# Nanobody design against an Apple domain-containing protein from Rotaria sp. Silwood2

Target sequence: MIMSSMIDVEFRCPNASCYPLAKISVSRLLYCQTACLAQERCRTINFHQSNNLCELFAEVPDNNDTILANTGTVLMTIIDGTRVPFD

Starting nanobody (numbered sequentially, not by an antibody scheme): QVQLVESVGGLVQPGDSLRLSCAASGPTFSKYAFAWFRQVPGKEREFVSHILSKIFPMYADSVEGRFTISRDSAKRTVYLQMNTLAPEDTAAYYCAAIRKYSGFIFDEDDYASWGQGTLVTVSS

Folding the sequences together gives this model.
Amino acid sequence: MIMSSMIDVEFRCPNASCYPLAKISVSRLLYCQTACLAQERCRTINFHQSNNLCELFAEVPDNNDTILANTGTVLMTIIDGTRVPFD
Amino acid sequence: QVQLVESVGGLVQPGDSLRLSCAASGPTFSKYAFAWFRQVPGKEREFVSHILSKIFPMYADSVEGRFTISRDSAKRTVYLQMNTLAPEDTAAYYCAAIRKYSGFIFDEDDYASWGQGTLVTVSS
Repeated sequence: MIMSSMIDVEFRCPNASCYPLAKISVSRLLYCQTACLAQERCRTINFHQSNNLCELFAEVPDNNDTILANTGTVLMTIIDGTRVPFD
Repeated sequence: QVQLVESVGGLVQPGDSLRLSCAASGPTFSKYAFAWFRQVPGKEREFVSHILSKIFPMYADSVEGRFTISRDSAKRTVYLQMNTLAPEDTAAYYCAAIRKYSGFIFDEDDYASWGQGTLVTVSS
């Protein structure tokens, strides 16, 4: 396991200097996860199942103010010290 | 500076399959992720597929379920298996290499190296 997940929540930026590294449309959570793992700056994703929206962030959730309830959304974060293994 | 050479494409009938390969030469195959893009003449190049590692392939919606990307470190080669081909898949196909963890998968400017392109034509 390379990322941890929380269901039915989303990451909320804590301030105006935080905003997504990218917003992409992908059909599967795995693709959202892959996009994040492929970019060293990415630490957190929101995947919105209802509209296939994948949001990538450099920040991590650090308190309850950065986590918002949102049914049908998956929040994932990079586990510290891990990256996709080489083949 | 990795160099990429695509296999010869082809002319096929709708419903046929075709497998493209992309031979990578130069330093350290394992430090790269690879992608396939395609371009219809007169249109913008579009993303087709990306592979970070054996367990992290990704596909554009238009090809998901029909195309399979894979990589073989021993042969230093990337493959695109294209099944159930349709006329709308007619394009020049390009393989591309991006250093792992260095950029965004969908941003063409983040790719370090590109193959010369190979034409796939699906008759109508």

All structures and binding effects described here were predicted by computation, not measured.

Step 1. With Gly103Leu present, the binder's predicted hold on the target loosened. Gly103, in CDR3, had only brushed the target's Ala38 and Gln39, and with leucine the complex could not be modelled with confidence. Glycine takes little room and allows backbone angles that other residues resist, so the loop may have depended on either property. The starting sequence remained the working design.

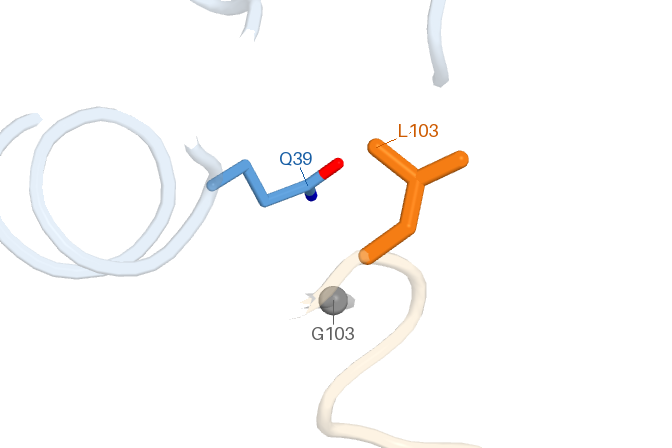
Gly103Leu beside target Gln39, with the old side chain gray, the new one orange and target residues blue. Throughout, dashed lines are the polar contacts of just the one model drawn; only those that persist from model to model count as bonds in the text.

Step 2. Phe104Val was a loser for predicted binding and was dropped. The CDR3 phenylalanine had rested against the target's Leu21, Ala22 and Gln39, whereas the valine variant had no reliable placement. Valine is also hydrophobic but much shorter, and it may have covered too little of this patch.

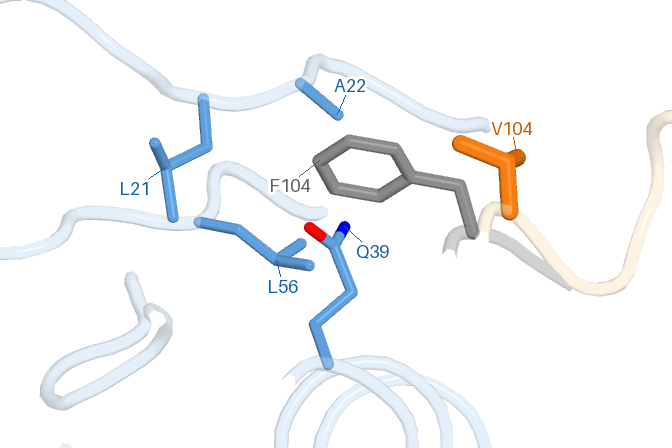
Phe104Val with target Leu21, Ala22, Gln39 and Leu56.

Step 3. The sequence containing Tyr59Thr and Phe104Ile was predicted to bind about as tightly as the working design. In CDR2, Thr59 packed against target Tyr31, which the tyrosine had only grazed. Ile104 lost the phenylalanine's contacts and found no lasting replacement. Elsewhere, binder Pro57 gained packing on target Leu30 and a backbone hydrogen bond to Thr34. Binder Asp61 formed a hydrogen bond to target Ser25, while binder Glu64 lost one to Ser27. Gains may have offset losses, but the two mutations' effects could not be separated, and neither was kept.

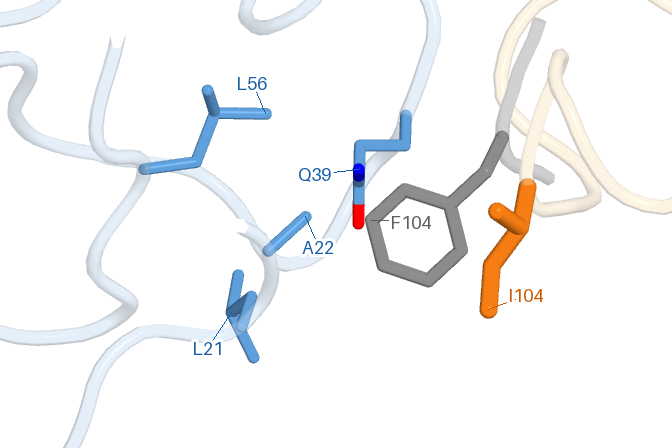
Phe104Ile with target Leu21, Ala22, Gln39 and Leu56.

Step 4. The Leu52Ile and Gly103Asn variant had a looser predicted grip than the working design. Leu52, in CDR2, had sat on a hydrophobic patch formed by the target's Leu37, Ala38 and Val84. Isoleucine moved the side chain's branch closer to the backbone, while asparagine added bulk where Gly103 had skirted Ala38 and Gln39. No dependable model of the complex emerged, and either change could have been responsible. Both were discarded.

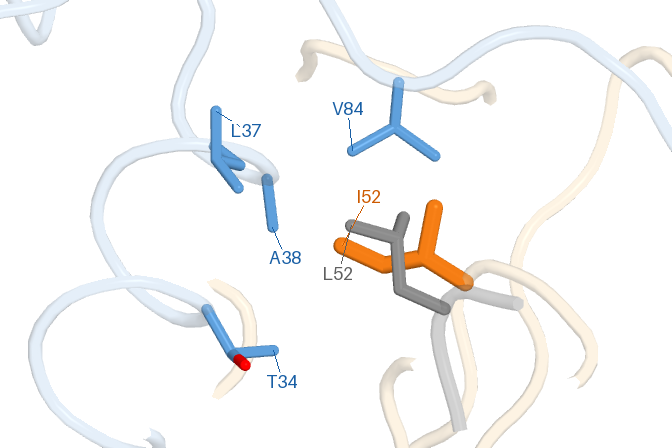
Leu52Ile with target Thr34, Leu37, Ala38 and Val84.

Step 5. Next to the working design, the Gly103Gln variant was predicted to bind worse, and it was set aside. Its position on the target was uncertain, so nothing could be seen to replace glycine's light contact with target Ala38 and Gln39. A polar side chain had now lost ground just as a nonpolar one had, which suggested a problem of space or backbone shape.

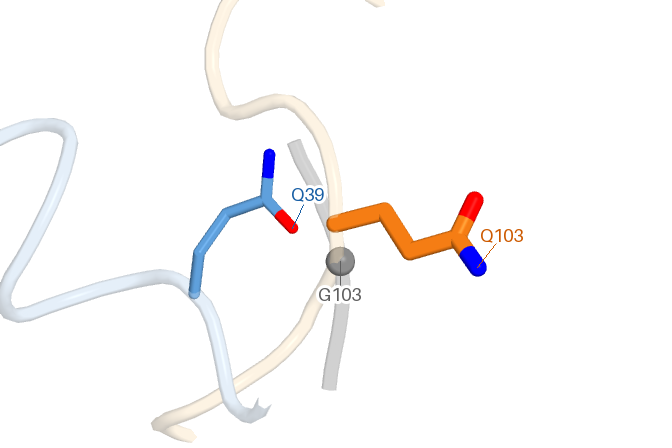
Gly103Gln beside target Gln39.

Step 6. With Leu52Thr in place, the modelled hold on the target weakened. Leucine's packing on target Leu37, Ala38 and Val84 gave way to a complex with no well-defined arrangement. Threonine is shorter and carries a hydroxyl group, so it was probably a poor match for these nonpolar side chains. Leu52 was retained.

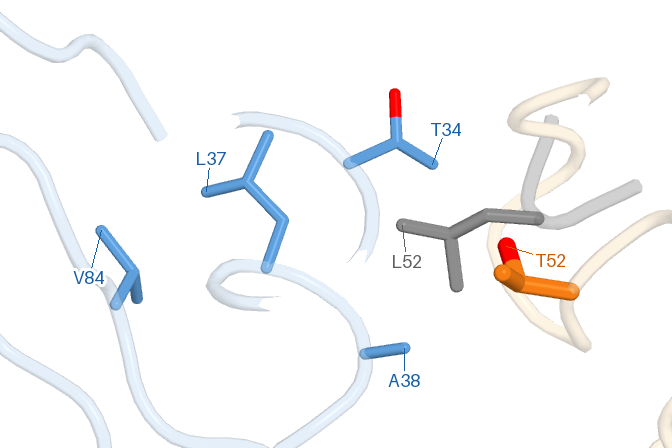
Leu52Thr with target Thr34, Leu37, Ala38 and Val84.

Step 7. Leu52Pro came out as a loss for predicted binding and was not kept. This variant also lacked a trustworthy pose. Proline is largely nonpolar, but its ring folds back onto the backbone, so it may have failed to reach the target's Leu37, Ala38 and Val84, or may have distorted CDR2.

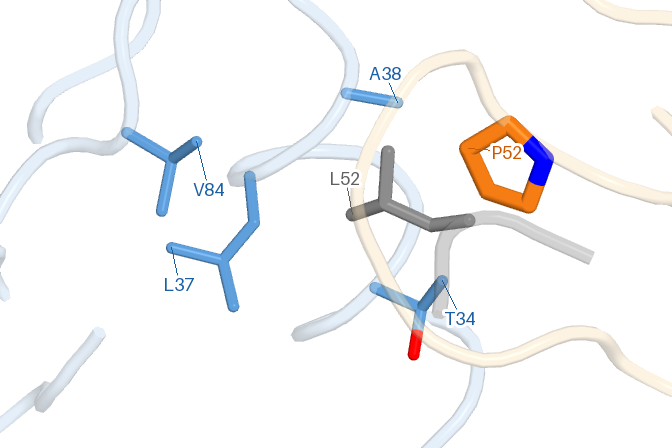
Leu52Pro with target Thr34, Leu37, Ala38 and Val84.

Step 8. The sequence containing Ser102Tyr bound with essentially unchanged tightness in the prediction. The CDR3 serine had made marginal contact with target Ala38 and Gln39, and tyrosine only skimmed Ala38. The ring apparently found room but nothing useful to pack against. The working design kept its serine.

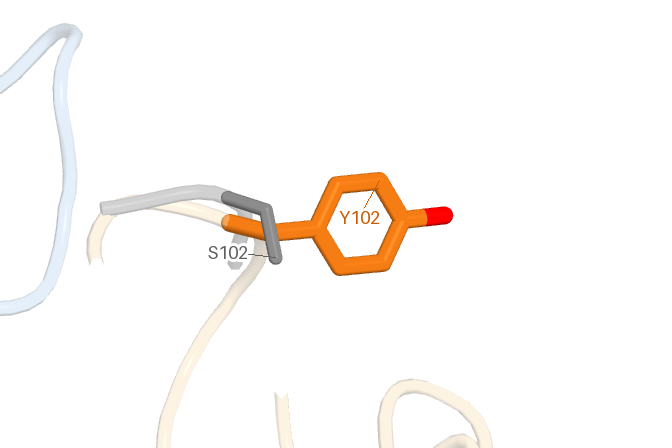
Ser102Tyr, with no target residue close enough to be drawn.

Step 9. The predicted grip of the Gly103Gln and Phe104Lys variant was looser than before, and both mutations were rejected. Lysine put a charge where the phenylalanine had met target Leu21, Ala22 and Gln39, and the binder could no longer be placed with confidence. Gly103Gln had already done this alone, so the step said little about lysine except that it offered no rescue.

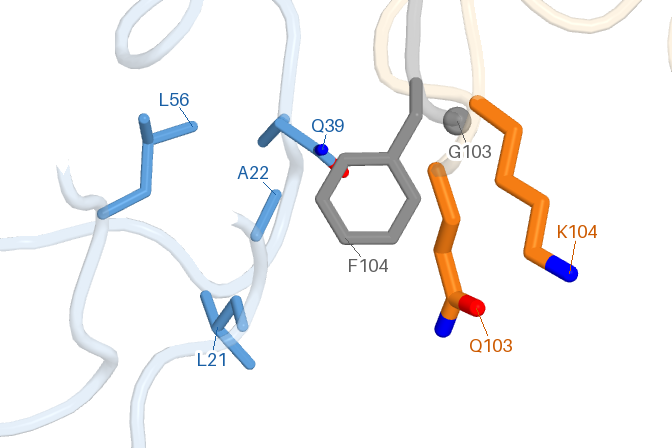
Gly103Gln and Phe104Lys with target Leu21, Ala22, Gln39 and Leu56.

Step 10. Compared with the working design, the Phe104Tyr variant was predicted to bind about equally well. Tyrosine packed on target Ile24 instead of Leu21, Ala22 and Gln39. The ring may have shifted to accommodate its hydroxyl group, trading one part of the target's strand surface for another. With no clear gain, Phe104 stayed.

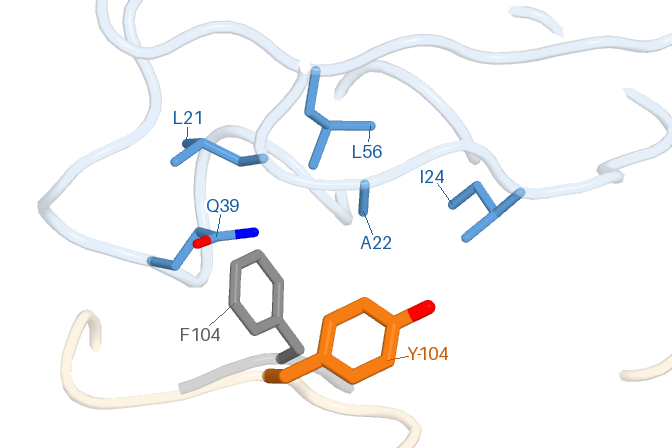
Phe104Tyr with target Leu21, Ala22, Ile24, Gln39 and Leu56.

Step 11. With Leu52Asp and Lys54Arg together, the binder's computed hold slackened. Lys54, in CDR2, had been at the edge of contact with target Asp87, and arginine preserved its positive charge. Aspartate put a negative charge where Leu52 had met the nonpolar Leu37, Ala38 and Val84 of the target. That made it the likelier cause, although the pair was tested only together and gave no reliable pose. Neither went forward.

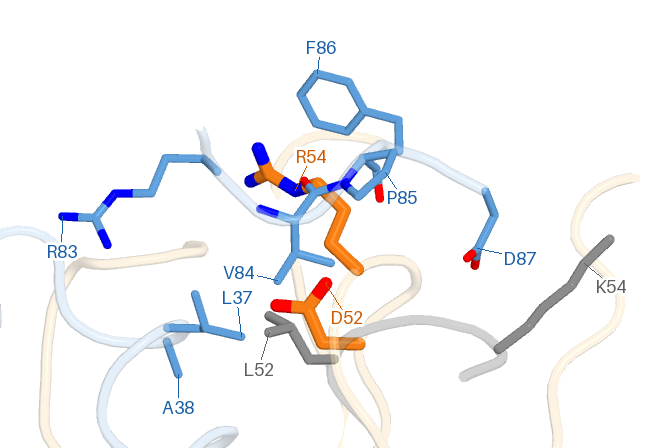
Leu52Asp and Lys54Arg laid onto the earlier design's pose, with target Leu37, Ala38 and Arg83 through Asp87.

Step 12. The pairing of Ser53Gly and Gly103Ala was a loser for modelled binding and was dropped. Ser53, in CDR2, had lightly touched target Val84 and Asp87, as Gly103 had Ala38 and Gln39. The variant's placement was uncertain. Added flexibility at binder position 53 or a methyl group at 103 could have unsettled it, but these faint contacts did not show which.

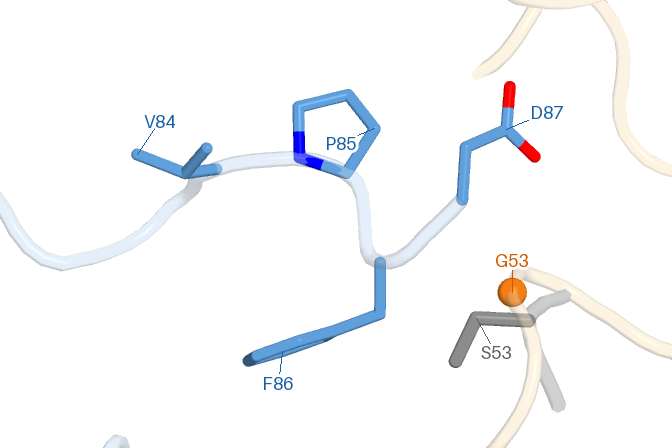
Ser53Gly with target Val84, Pro85, Phe86 and Asp87.

Step 13. The sequence containing Ser53Leu was predicted to bind more loosely and was not adopted. Serine's slight contact with target Val84 and Asp87 was replaced by no pose that could be trusted. Both substitutions here had removed the hydroxyl group, so a small polar residue may have suited this spot beside the target's C-terminal loop.

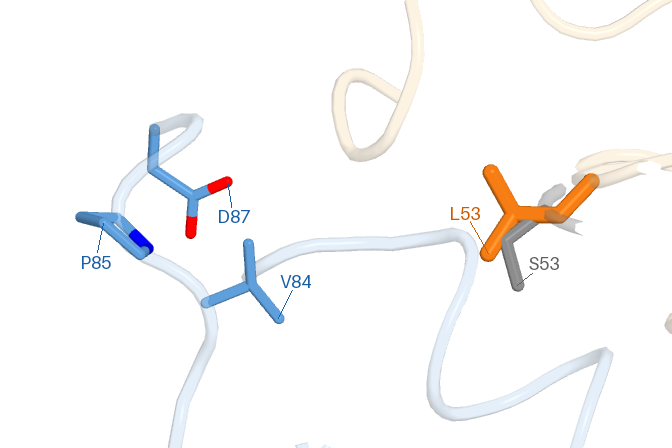
Ser53Leu with target Val84, Pro85 and Asp87.

Step 14. The Ile55Arg variant's predicted grip was far tighter than before. Ile55, in CDR2, had made no consistent contact with the target, and arginine only brushed target Ile2. Over in CDR3, Phe104 gained packing on target Leu56. These small changes did not explain so large a gain, though a charged residue may have suited a mostly exposed position better than a hydrophobic one. The variant became the working design.

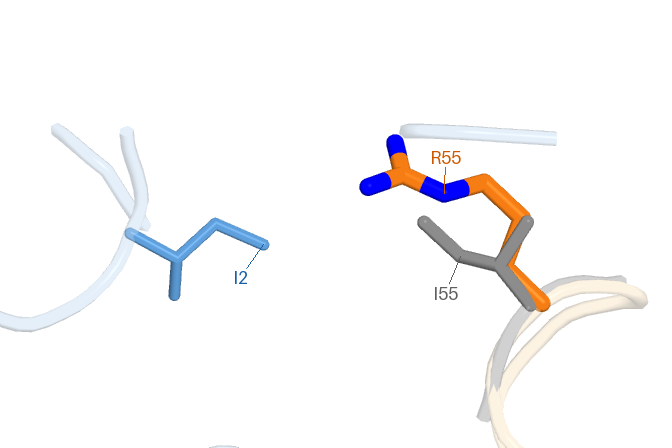
Ile55Arg beside target Ile2.

Step 15. Next to the new working design, the Phe104Leu variant was predicted to bind far worse. Phenylalanine by then spanned the target's Leu21, Ala22, Gln39 and Leu56, and leucine left the complex without a credible pose. A broad, flat ring probably fitted this patch better than a branched chain. Isoleucine had been tolerated in step 3, but only alongside Tyr59Thr and a changed set of contacts. Phe104 was retained.

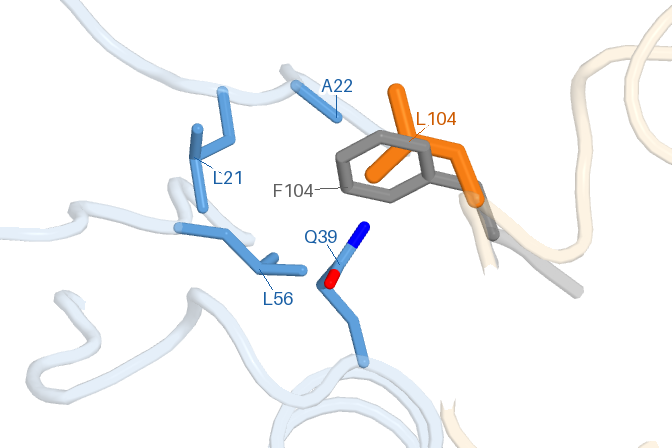
Phe104Leu with target Leu21, Ala22, Gln39 and Leu56.

Step 16. With Phe56Val and Gly103Phe present, the predicted hold loosened sharply. Binder Phe56, in CDR2, had covered target Ile2 and the helix residues Leu30, Thr34 and Leu37, a wide area for valine to fill. Phenylalanine at 103 put a large ring where glycine had just grazed target Ala38 and Gln39. The complex could not be modelled reliably, and either mutation might have been to blame. Both were discarded.

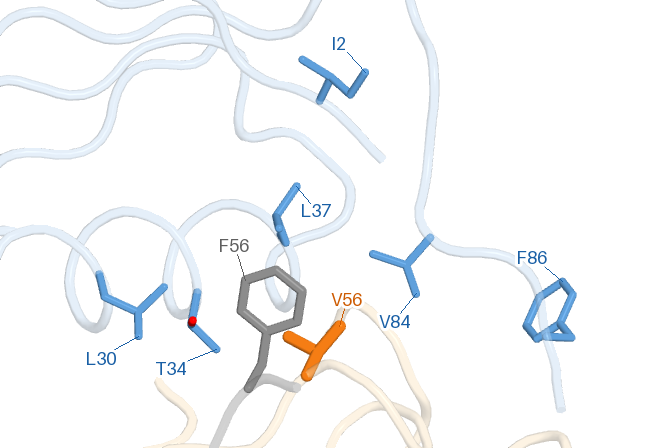
Phe56Val with target Ile2, Leu30, Thr34, Leu37, Val84 and Phe86.

Step 17. Ser30Ala with Pro57Leu was a winner for predicted binding, by a wide margin. In CDR1, Ser30 had faintly touched target Asp87, and alanine made no persistent contact. In CDR2, Pro57 had grazed target Tyr31, whereas Leu57 formed a backbone hydrogen bond to Thr34. Binder Met58 moved its packing from target Thr34 to Val26, and binder Tyr101 lost its packing on Leu37. Removing proline's constraint may have helped CDR2 settle against the helix. However, Pro57 had also made a backbone bond to Thr34 in step 3, and neither mutation was tested alone. Both entered the working design.

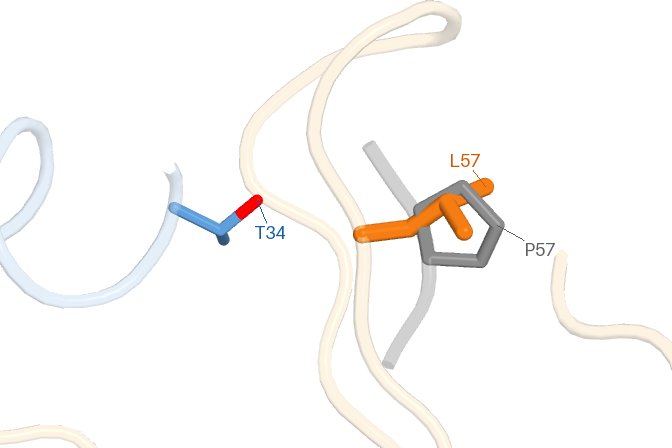
Pro57Leu beside target Thr34.

Step 18. The sequence containing Ile105Pro was predicted to bind more tightly. In the working design, this CDR3 isoleucine had lain on the target helix at Thr34, Ala35 and Ala38, and proline kept only the two alanines. Its neighbour Phe106 gained packing on target Ala22 and Leu56. Binder Met58 and Tyr101 stopped packing on target Val26 and Glu40, respectively, and binder Asp61 lost a hydrogen bond to Ser27. The compact, rigid proline may have suited the flat alanine surface while steering Phe106 onto the strands. The mutation was kept.

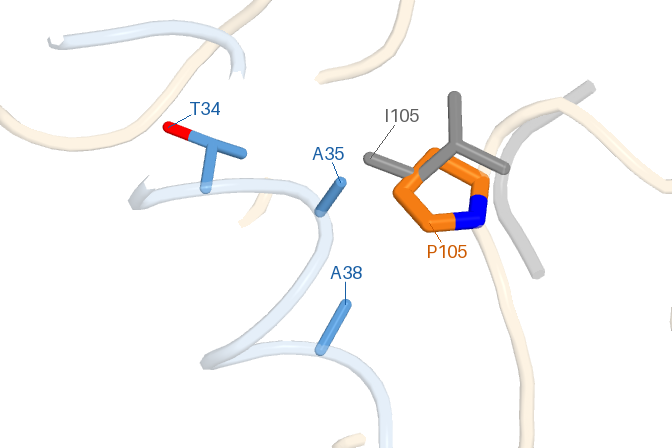
Ile105Pro with target Thr34, Ala35 and Ala38.

The best design overall carried Ser30Ala, Ile55Arg, Pro57Leu and Ile105Pro. It was predicted to bind far better than the starting nanobody, and its interface was modelled with confidence.

Final sequence: QVQLVESVGGLVQPGDSLRLSCAASGPTFAKYAFAWFRQVPGKEREFVSHILSKRFLMYADSVEGRFTISRDSAKRTVYLQMNTLAPEDTAAYYCAAIRKYSGFPFDEDDYASWGQGTLVTVSS

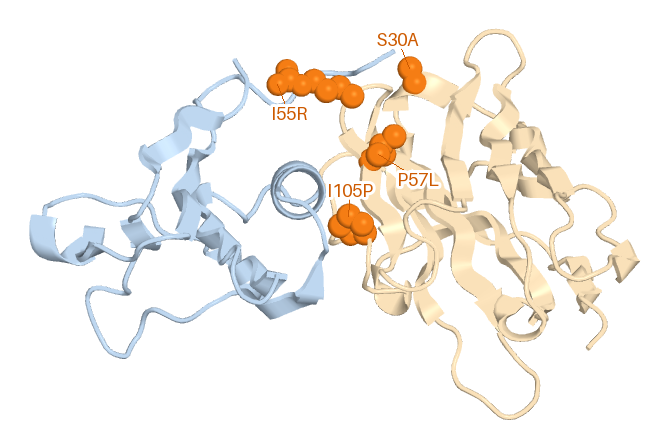
The whole final complex, with the target pale blue, the binder pale orange and the side chains that differ from the start as orange spheres.

The predictions favored a binder that covered the target's helix and neighbouring strands with hydrophobic side chains. In CDR2, this meant leucine at 52, against target Leu37 and Phe86, and a large ring at 56, across Ile2, Leu30, Thr34 and Leu37. In CDR3, it meant an aromatic residue at 104, where phenylalanine met target Leu21, Gln39 and Leu56, and a compact proline at 105, over Ala35 and Ala38. Binder Phe106 completed the cover on target Ala22, Ile24 and Leu56.

Polar contacts and further packing surrounded this core. The backbone of binder Leu57 hydrogen-bonded to target Thr34, that of Tyr101 to Ala38 and Glu40, and that of Ser102 to Ala38. Tyr101 also packed on target Arg83, Val84 and Phe86 and hydrogen-bonded to the Val84 backbone, while binder Ser53 and Lys100 rested on Phe86. Binder Met58, Tyr59 and Glu64 gathered around target Tyr31, and framework Arg71 formed a salt bridge with target Asp87. Many of these binder residues were never mutated, so their importance was inferred from contacts alone.

Near the edge of the interface, the predictions favored arginine over isoleucine at binder position 55, and Ala30 with Leu57 as a pair. They argued against shorter or polar residues at 52, a bulky one at 53, valine or leucine alone at 104, and replacing Gly103. Ser53 and Gly103 had hardly touched the target at the start, yet every variant that changed either was predicted to bind worse, so light contact did not mean that a position was free to change.